Substitutions in a minibinder against a Pseudomonadota esterase

The target is an esterase from Pseudomonadota: MSDSIIIQQPAQAAQQLLVLHHGVGASAQHLSPLGQHLAVQFPNAFIVSVHAPYAADVGSGAQWFSGQGITEENLPARVAEVMPAFIHNLRYWQQSSGVAASATAMVGFSQGAIMALEAAQAQAGLAGRIVALSGRYAQLPTHAPEKTTLHFIHGKADPVIHYGHCVSAAERLVGLGGDVTADVIPFLGHEITAEVMDLVVERLTGHIPKHRWEEVLKAAPQ

The starting binder is: MSYREKIIEEAKEEARAALKRMRGYPIGYEETIISIPATDDDPALYIRIISEGPDRVRVGIYPADNIDPDDYIKELILVSDDEEER

The two are predicted to dock like this:
């Protein structure tokens, strides 16, 4: 989208693509602090904060889909309606940055996390990492995305999206053979704190993705 | 180090990280789930880490298809900077 913010564009060919997706009623600028934090830790990454395409139902911000009249039953259809444009935008940034899906991370907060999680259910080969901050699935996943590591971070005190969604998603993905971490943080609400930003970096740098884990086990017998 | 030993060491590292994070939250319980990939010879597992206060964590290692917390393969309890206690 034209209101998206390129937070970092490396001088050389980018080694990773980090695509940030804000929550309802916010803007691409809302995730600038997270993007700047990531830029320090990933100096060779292309980092973009995407502006959601629709005006929010209330206020001056943006949203990925309308919450008016939403129910557990119609949520999946609402997401499905906007999914083609969401995926098209992701592919645009992959082409613009020259970074392949395997080195792409979709990072989402709240509604933006829902979009990232559901995108990987809708289409294979979109990303190597998904970071879901204070998010949920529209419906629990039916398969684990291939070659995709998912990181959930959620506040136990979140009054907007109950942390049970995080735990249930992680348990389902584990049962499906997925590559997942989930961190439920006490006293954290529906928010991104400095501690959450540090944990995002810790998960992205410290966790060995499932497909690379197999390589490590083959290459380094001990 | 065998596959099983490497999984236990990964679980200990995550437990130590959880203890470190809990020092910023003196009252509360963190829950962390980490998947462990299947190999040709071993089924998929997961690690569940639950803090039991500001200086104590419980770590369970489970089959990936089992959500029963009492049906663990291995259980560890780590207390503050004394990771060798059981």
């Amino acid at each position: 989208m034209s209101d998206s913010i390129i937070i970092q564009q490396p001088a050389q060919a980018a080694q990773q693509l980090l695509v940030l997706h804000h929550g309802v009623g916010a803007s691409a600028q809302h995730l600038s602090p997270l993007g700047q934090h990531l830029a320090v830790q990933f100096p060779n990454a292309f980092i973009v904060s995407v502006h959601a395409p629709y005006a929010a139902d209330v206020g001056s911000g943006a949203q990925w889909f309308s919450g008016q009249g939403i129910t557990e039953e119609n949520l999946p259809a609402r997401v499905a309606e906007v999914m083609p444009a969401f995926i098209h935008n992701l592919r645009y940034w992959q082409q613009s940055s020259g970074v392949a899906a395997s080195a792409t991370a979709m990072v989402g907060f709240s509604q933006g996390a829902i979009m990232a999680l559901e995108a990987a259910q809708a289409q294979a080969g979109l990303a190597g990492r998904i970071v879901a901050l204070s998010g949920r699935y529209a419906q629990l996943p039916t398969h684990a995305p291939e070659k995709t590591t998912l990181h959930f971070i959620h506040g136990k005190a979140d009054p907007v999206i109950h942390y049970g969604h995080c735990v249930s998603a992680a348990e389902r993905l584990v049962g499906l053979g997925g590559d997942v971490t989930a961190d439920v943080i006490p006293f954290l609400g529906h928010e991104i704190t400095a501690e959450v930003m540090d944990l995002v970096v810790e998960r992205l740098t410290g966790h060995i993705p499932k497909h690379r884990w197999e390589e490590v086990l083959k290459a380094a017998p001990q | 180090m065998s596959y099983r030993e490497k999984i236990i060491e990964e679980a200990k590292e995550e437990a130590r990280a959880a203890l470190k994070r809990m020092r910023g939250y003196p009252i509360g319980y963190e829950e962390t789930i980490i998947s462990i990939p299947a190999t040709d010879d071993d089924p998929a597992l997961y690690i569940r880490i639950i803090s039991e206060g500001p200086d104590r964590v419980r770590v369970g290692i489970y089959p990936a298809d089992n959500i029963d917390p009492d049906d663990y393969i291995k259980e560890l309890i780590l207390v503050s900077d004394d990771e060798e206690e059981r």

All structures here, and all judgments of whether binding rises, falls or holds, are computed rather than measured.

1. Q: Estimate whether M1N+M22L+Y25I improves, impairs or maintains binding relative to the parent, the best design so far (here, the starting binder). A: It likely impairs binding. In the parent, binder M22 rests against target P186, and binder Y25 covers the target loop at I185, P186 and F187, while binder M1 has no stable contact. The variant cannot be placed reliably on the target. Shorter side chains may cover that loop less well, but no single substitution can be blamed.

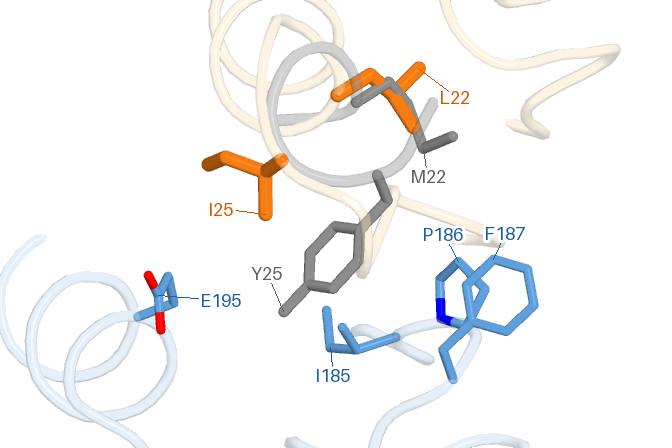
Y25I and M22L near target I185, P186, F187 and E195, with old side chains gray, new ones orange and target residues blue. The close-ups each come from a single predicted structure, whose polar contacts are dashed; a bond that most other predictions lack is treated as absent in the text.

2. Q: Is S35Y+A64V predicted to be a poorer binder than the parent? A: Yes, a far poorer one. S35, in the binder's first strand, pairs its backbone with target V180 and hydrogen-bonds through its side chain to the backbone of target G178 and V180. Binder A64 only grazes target V174 and G175. The variant's binding position is uncertain. Tyrosine may be too long to stand in for serine, although A64V could also contribute.

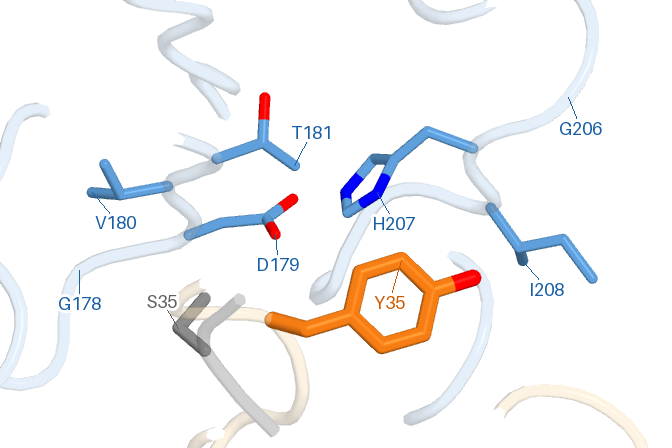
S35Y beside target G178, D179, V180 and T181.

3. Q: Should T32F go into the next round? A: No; it is predicted to undermine binding severely. Binder T32, on the same strand, hydrogen-bonds to target D183. No dependable complex emerges for the variant. Phenylalanine has no hydroxyl to offer, and a bulky nonpolar ring is probably a poor neighbour for the charged aspartate.

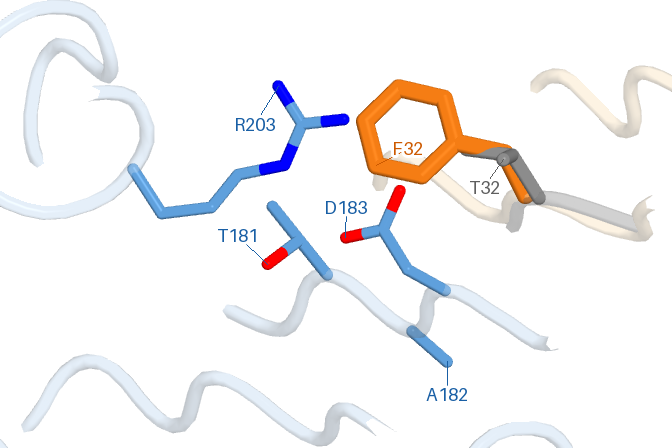
T32F with target T181, A182, D183 and R203.

4. Q: Estimate whether I34Y improves, impairs or maintains binding. A: It likely impairs binding. Binder I34 lies against target T181, whereas the tyrosine variant settles into no clear position. Its contacts are therefore unknown, but the site may suit a compact aliphatic side chain better than a long ring with a polar tip.

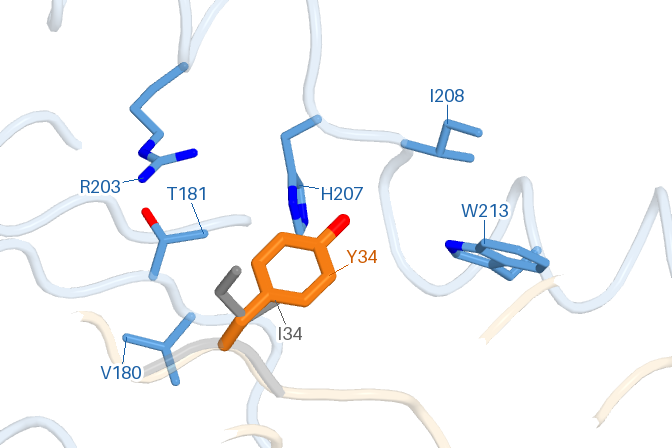
I34Y among target T181, R203, H207, I208 and W213.

5. Q: Is E30M+I36F predicted to be a poorer binder than the parent? A: No, a far better one, and it becomes the parent. Binder E30 touches target I185 and P186 but holds its negative charge near target D183. Neutral M30 keeps the P186 contact without that repulsion. Binder I36 has no steady partner, while F36 reaches target W213. Charge relief and aromatic packing may both help, though their shares cannot be separated. The gain comes despite the loss of a salt bridge from binder R21 to target D183.

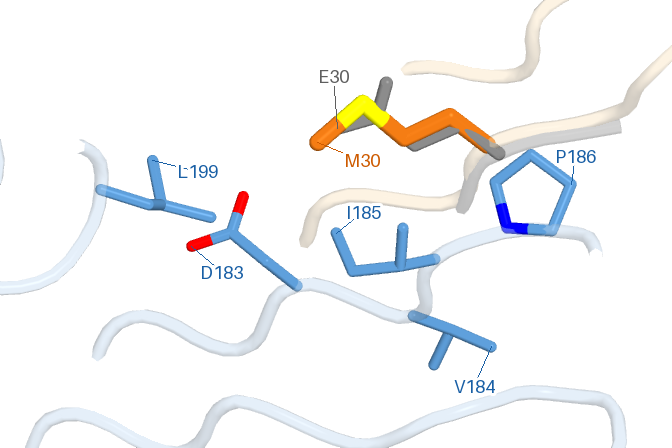
E30M next to target D183, V184, I185 and P186.

6. Q: Should I33S+A38K go into the next round? A: No; it is expected to weaken binding greatly. Binder I33 pairs its backbone with target A182 and sets its side chain against target A170. Binder A38 merely brushes target K210 and E214. The variant has no trustworthy placement. Serine would give up hydrophobic packing, a plausible cause, but the added lysine is not ruled out.

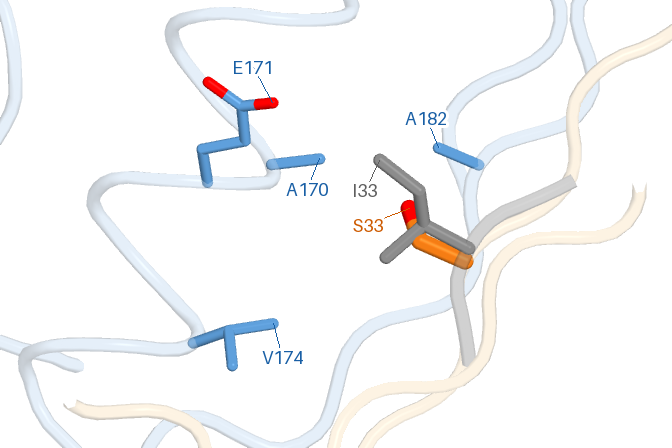
I33S facing target A170, E171, V174 and A182.

7. Q: Estimate whether Y3R+M30E+P43D improves, impairs or maintains binding. A: It likely impairs binding. Binder Y3 leans on target W213 and L217, whereas R3 only skims W213. Binder E30 again brings negative charge close to target D183, and position 43 makes no lasting contact either way. Binder P37 also trades target W213 for D179. Thinner packing around the tryptophan and renewed repulsion are both reasonable explanations.

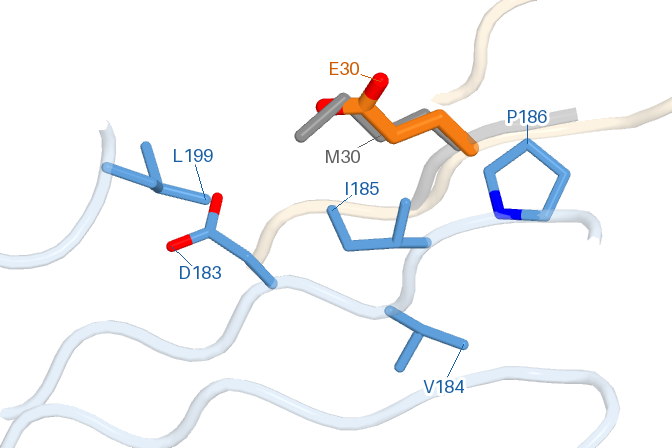
M30E alongside target D183, V184, I185 and P186.

8. Q: Is K6R+M30W+S35Y predicted to be a poorer binder than the parent? A: Yes, a much poorer one. Binder R6 keeps the contact with target W213, and binder W30 spreads across target D183 to P186. Binder Y35 retains its backbone pairing and touches target V174 and G177 to D179, but serine's side-chain hydrogen bonds are gone. Binder I33 also loses target A170. The added packing apparently fails to make up for these losses.

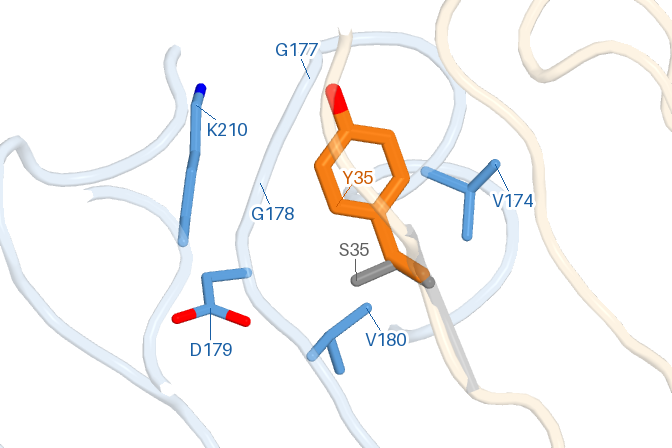
S35Y with target V174, G177, G178, D179 and V180.

9. Q: Should I33V go into the next round? A: No; predicted binding falls sharply. Binder V33 preserves the backbone bond to target A182 but no longer reaches target A170, and the salt bridge from binder R48 to target E171 disappears. Valine is just one carbon smaller than isoleucine, so this lone substitution suggests that reach matters here as well as hydrophobicity.

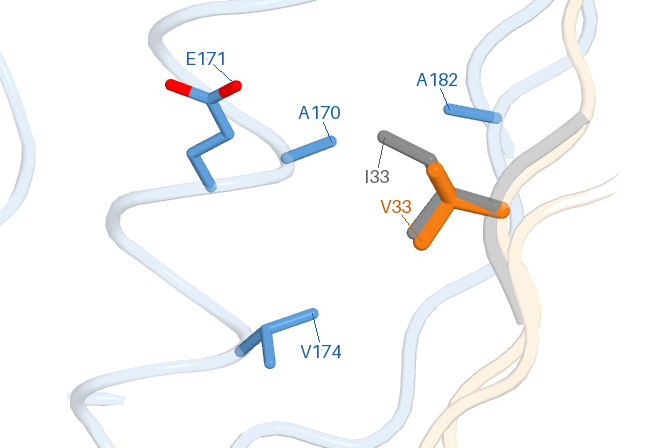
I33V opposite target A170, E171, V174 and A182.

10. Q: Estimate whether I27D improves, impairs or maintains binding. A: It likely improves binding, and the variant becomes the parent. Both isoleucine and aspartate at this binder loop position make only glancing contact with target F187, so direct contacts do not explain the gain. Elsewhere, binder Y29 gains packing against target Y163 and V184, and binder R48 against target E171. The aspartate may act indirectly by changing how the loop sits.

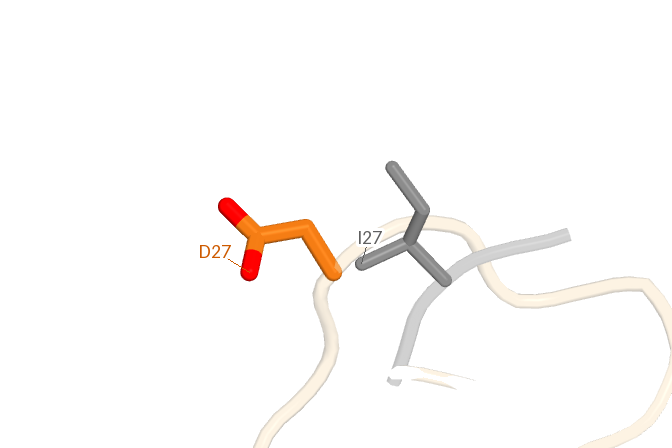
I27D, with no target residue near enough to be drawn.

11. Q: Is S35Y alone predicted to be a poorer binder than the parent? A: Yes, a far poorer one. The parent's S35 hydrogen-bonds to the backbone of target G178 and V180, while the variant yields no reliable bound arrangement. Tyrosine is thus enough for a large predicted loss without its companions from variants 2 and 8, probably because only a short side chain can tuck a hydroxyl against this backbone.

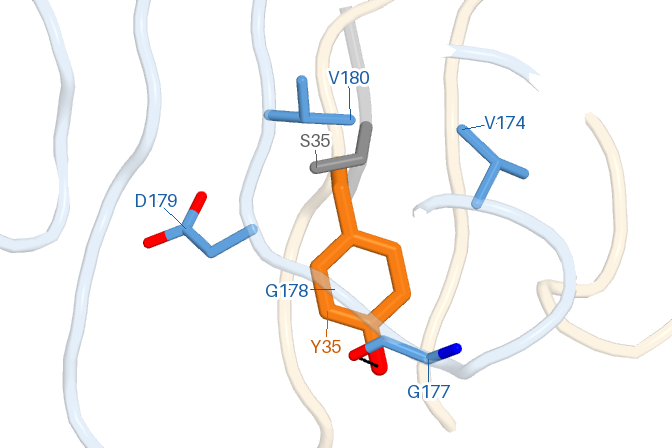
S35Y near target V174 and the stretch from G177 to V180.

12. Q: Should E14N+S35D+D40K go into the next round? A: No; modelled binding suffers badly. Binder N14 replaces a salt bridge to target R203 with a hydrogen bond. Binder D35 still bonds to target V180 but loses G178 and sits near the like charge of target D179, and binder I33 loses target A170. D40K removes an acid from the vicinity of target E214, and binder T39 picks up target L217, but these changes evidently do not compensate.

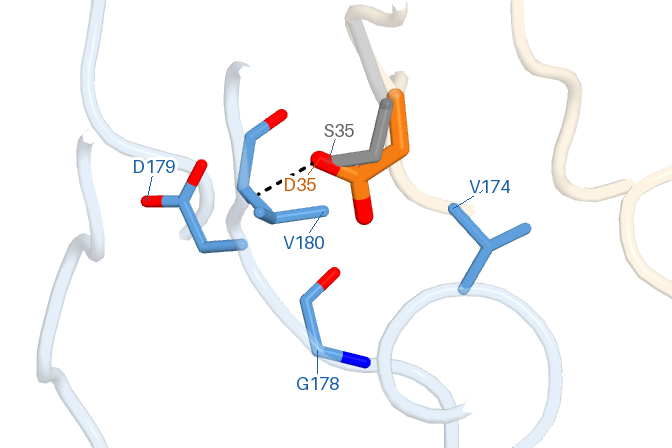
S35D beside target V174, G178, D179 and V180.

13. Q: Estimate whether Y25K+Y29G+V79T improves, impairs or maintains binding. A: It likely improves binding, and all three substitutions pass into the new parent. Binder K25 exchanges packing on target F187 for a salt bridge to target E195, while binder P26 takes up contact with F187. Binder G29 gives up tyrosine's packing on target K156, Y163 and V184 but hydrogen-bonds to K156 through its backbone. Binder position 79 has no persistent contact before or after. The new polar pairings may explain the gain, perhaps aided by glycine's flexibility, though none is tested alone.

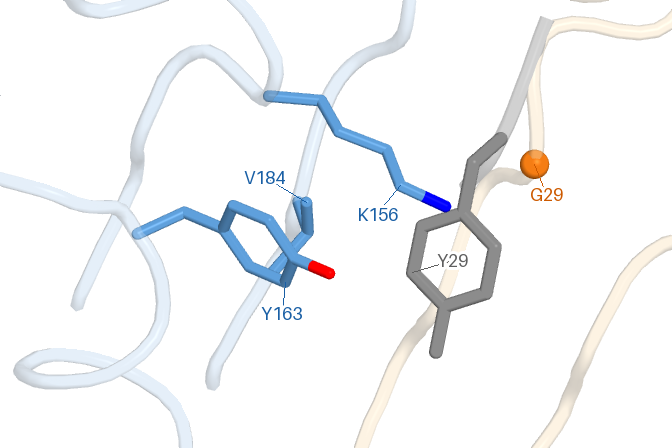
Y29G with target K156, Y163 and V184.

14. Q: Is I33W+P37Y+D40R predicted to be a poorer binder than the parent? A: Yes, by a wide margin. Binder W33 keeps target A170 and also presses on target E171 and A182, while the salt bridge from binder R48 to E171 is lost. Binder Y37 hydrogen-bonds to the backbone of target G177 and G178 but lacks proline's contact with target W213. Binder R40 finds no regular partner. Crowding by the tryptophan is one possible cause.

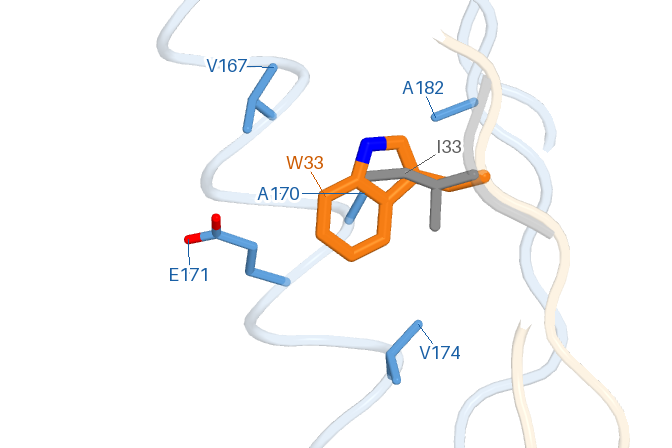
I33W among target V167, A170, E171, V174 and A182.

15. Q: Should P26K+T32G go into the next round? A: No; it is predicted to undermine binding. Binder K26 contacts target F187 as proline does, but binder G32 loses the hydrogen bond to target D183 and scarcely meets target A182. Together with T32F, this points to a useful role for the threonine hydroxyl, although removing proline might also loosen the loop.

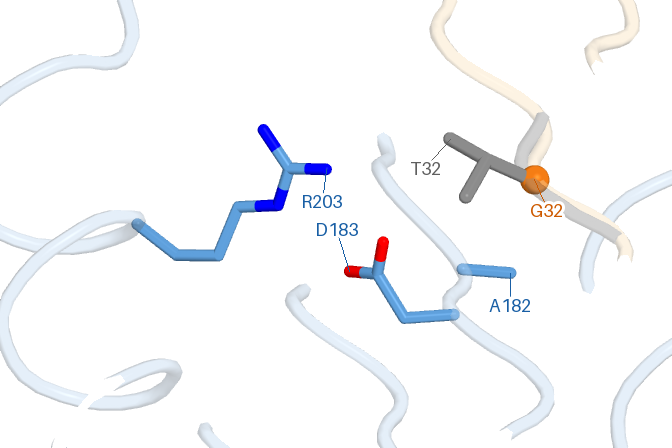
T32G near target A182, D183 and R203.

16. Q: Estimate whether G29P+M30E+T39D improves, impairs or maintains binding. A: It likely impairs binding severely. Binder P29 loses the backbone bond to target K156 and rests on target D183. Binder E30 now forms a salt bridge with K156 and a backbone bond with target V184, so the earlier repulsion argument does not apply. Binder D39 stays peripheral. Binder K25 loses its bridge to target E195, and binder E31 its packing on V184, suggesting that rigid proline may reshape the loop unfavorably.

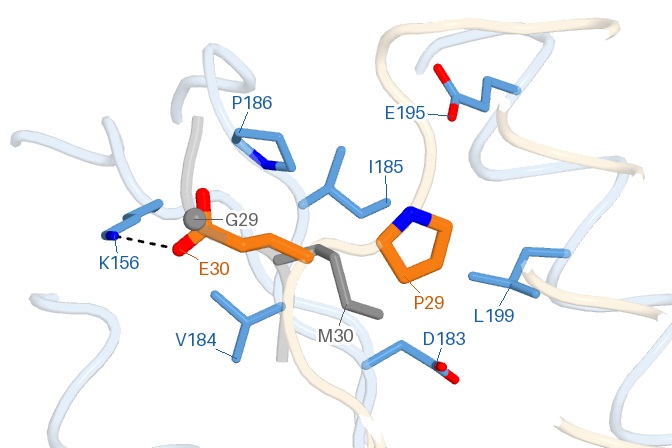
M30E and G29P with target K156, D183, V184, P186 and E195.

17. Q: Is P37V predicted to be a poorer binder than the parent? A: No, a roughly equivalent one, and the parent is retained. Binder V37 keeps target K210 and swaps target W213 for D179, while binder R21 gains contact with target L199. A nonpolar side chain of similar size seems to be tolerated here.

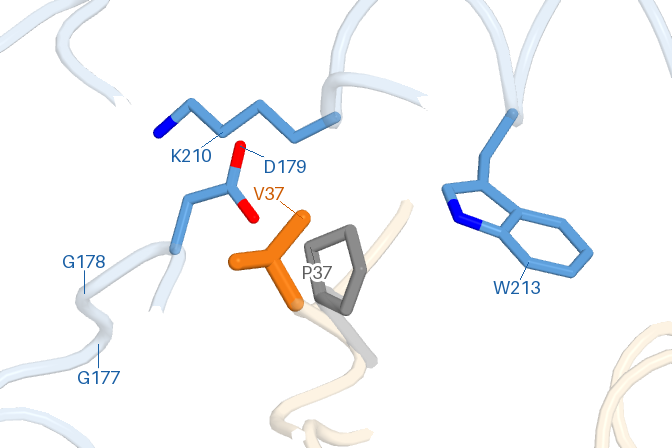
P37V next to target D179, K210 and W213.

The best design overall is variant 13, which carries Y25K+I27D+Y29G+E30M+I36F+V79T. It is predicted to bind far better than the starting binder, with a confidently modelled interface.

Its sequence is: MSYREKIIEEAKEEARAALKRMRGKPDGGMETIISFPATDDDPALYIRIISEGPDRVRVGIYPADNIDPDDYIKELILTSDDEEER

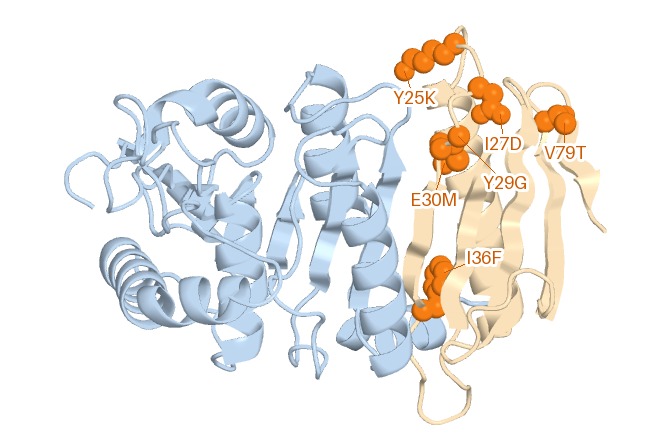
The whole final complex, with the target pale blue, the binder pale orange and side chains that differ from the start as orange spheres.

The predictions favor a binder whose first strand pairs with the target's backbone, through binder positions 31, 33 and 35 opposite target V184, A182 and V180. Along this strand they favor threonine at 32 to bond with target D183, isoleucine at 33 to reach target A170, isoleucine at 34 against target T181, and serine at 35 to bond with the backbone of target G178 and V180.

Around the strand, where the evidence comes mostly from combined substitutions, they favor aromatic binder residues at 3 and 36 against target W213 and neutral methionine at 30 against target P186. The preferred binder loop has aspartate at 27 and glycine at 29. Binder E14, K25 and R48 supply opposite charges for target R203, E195 and E171, respectively.

The predictions argue against large rings at binder positions 32 to 35, against shortening I33 and against removing the hydroxyl of T32. With less certainty, they also disfavor acids at binder positions 30 and 35 and proline at 29.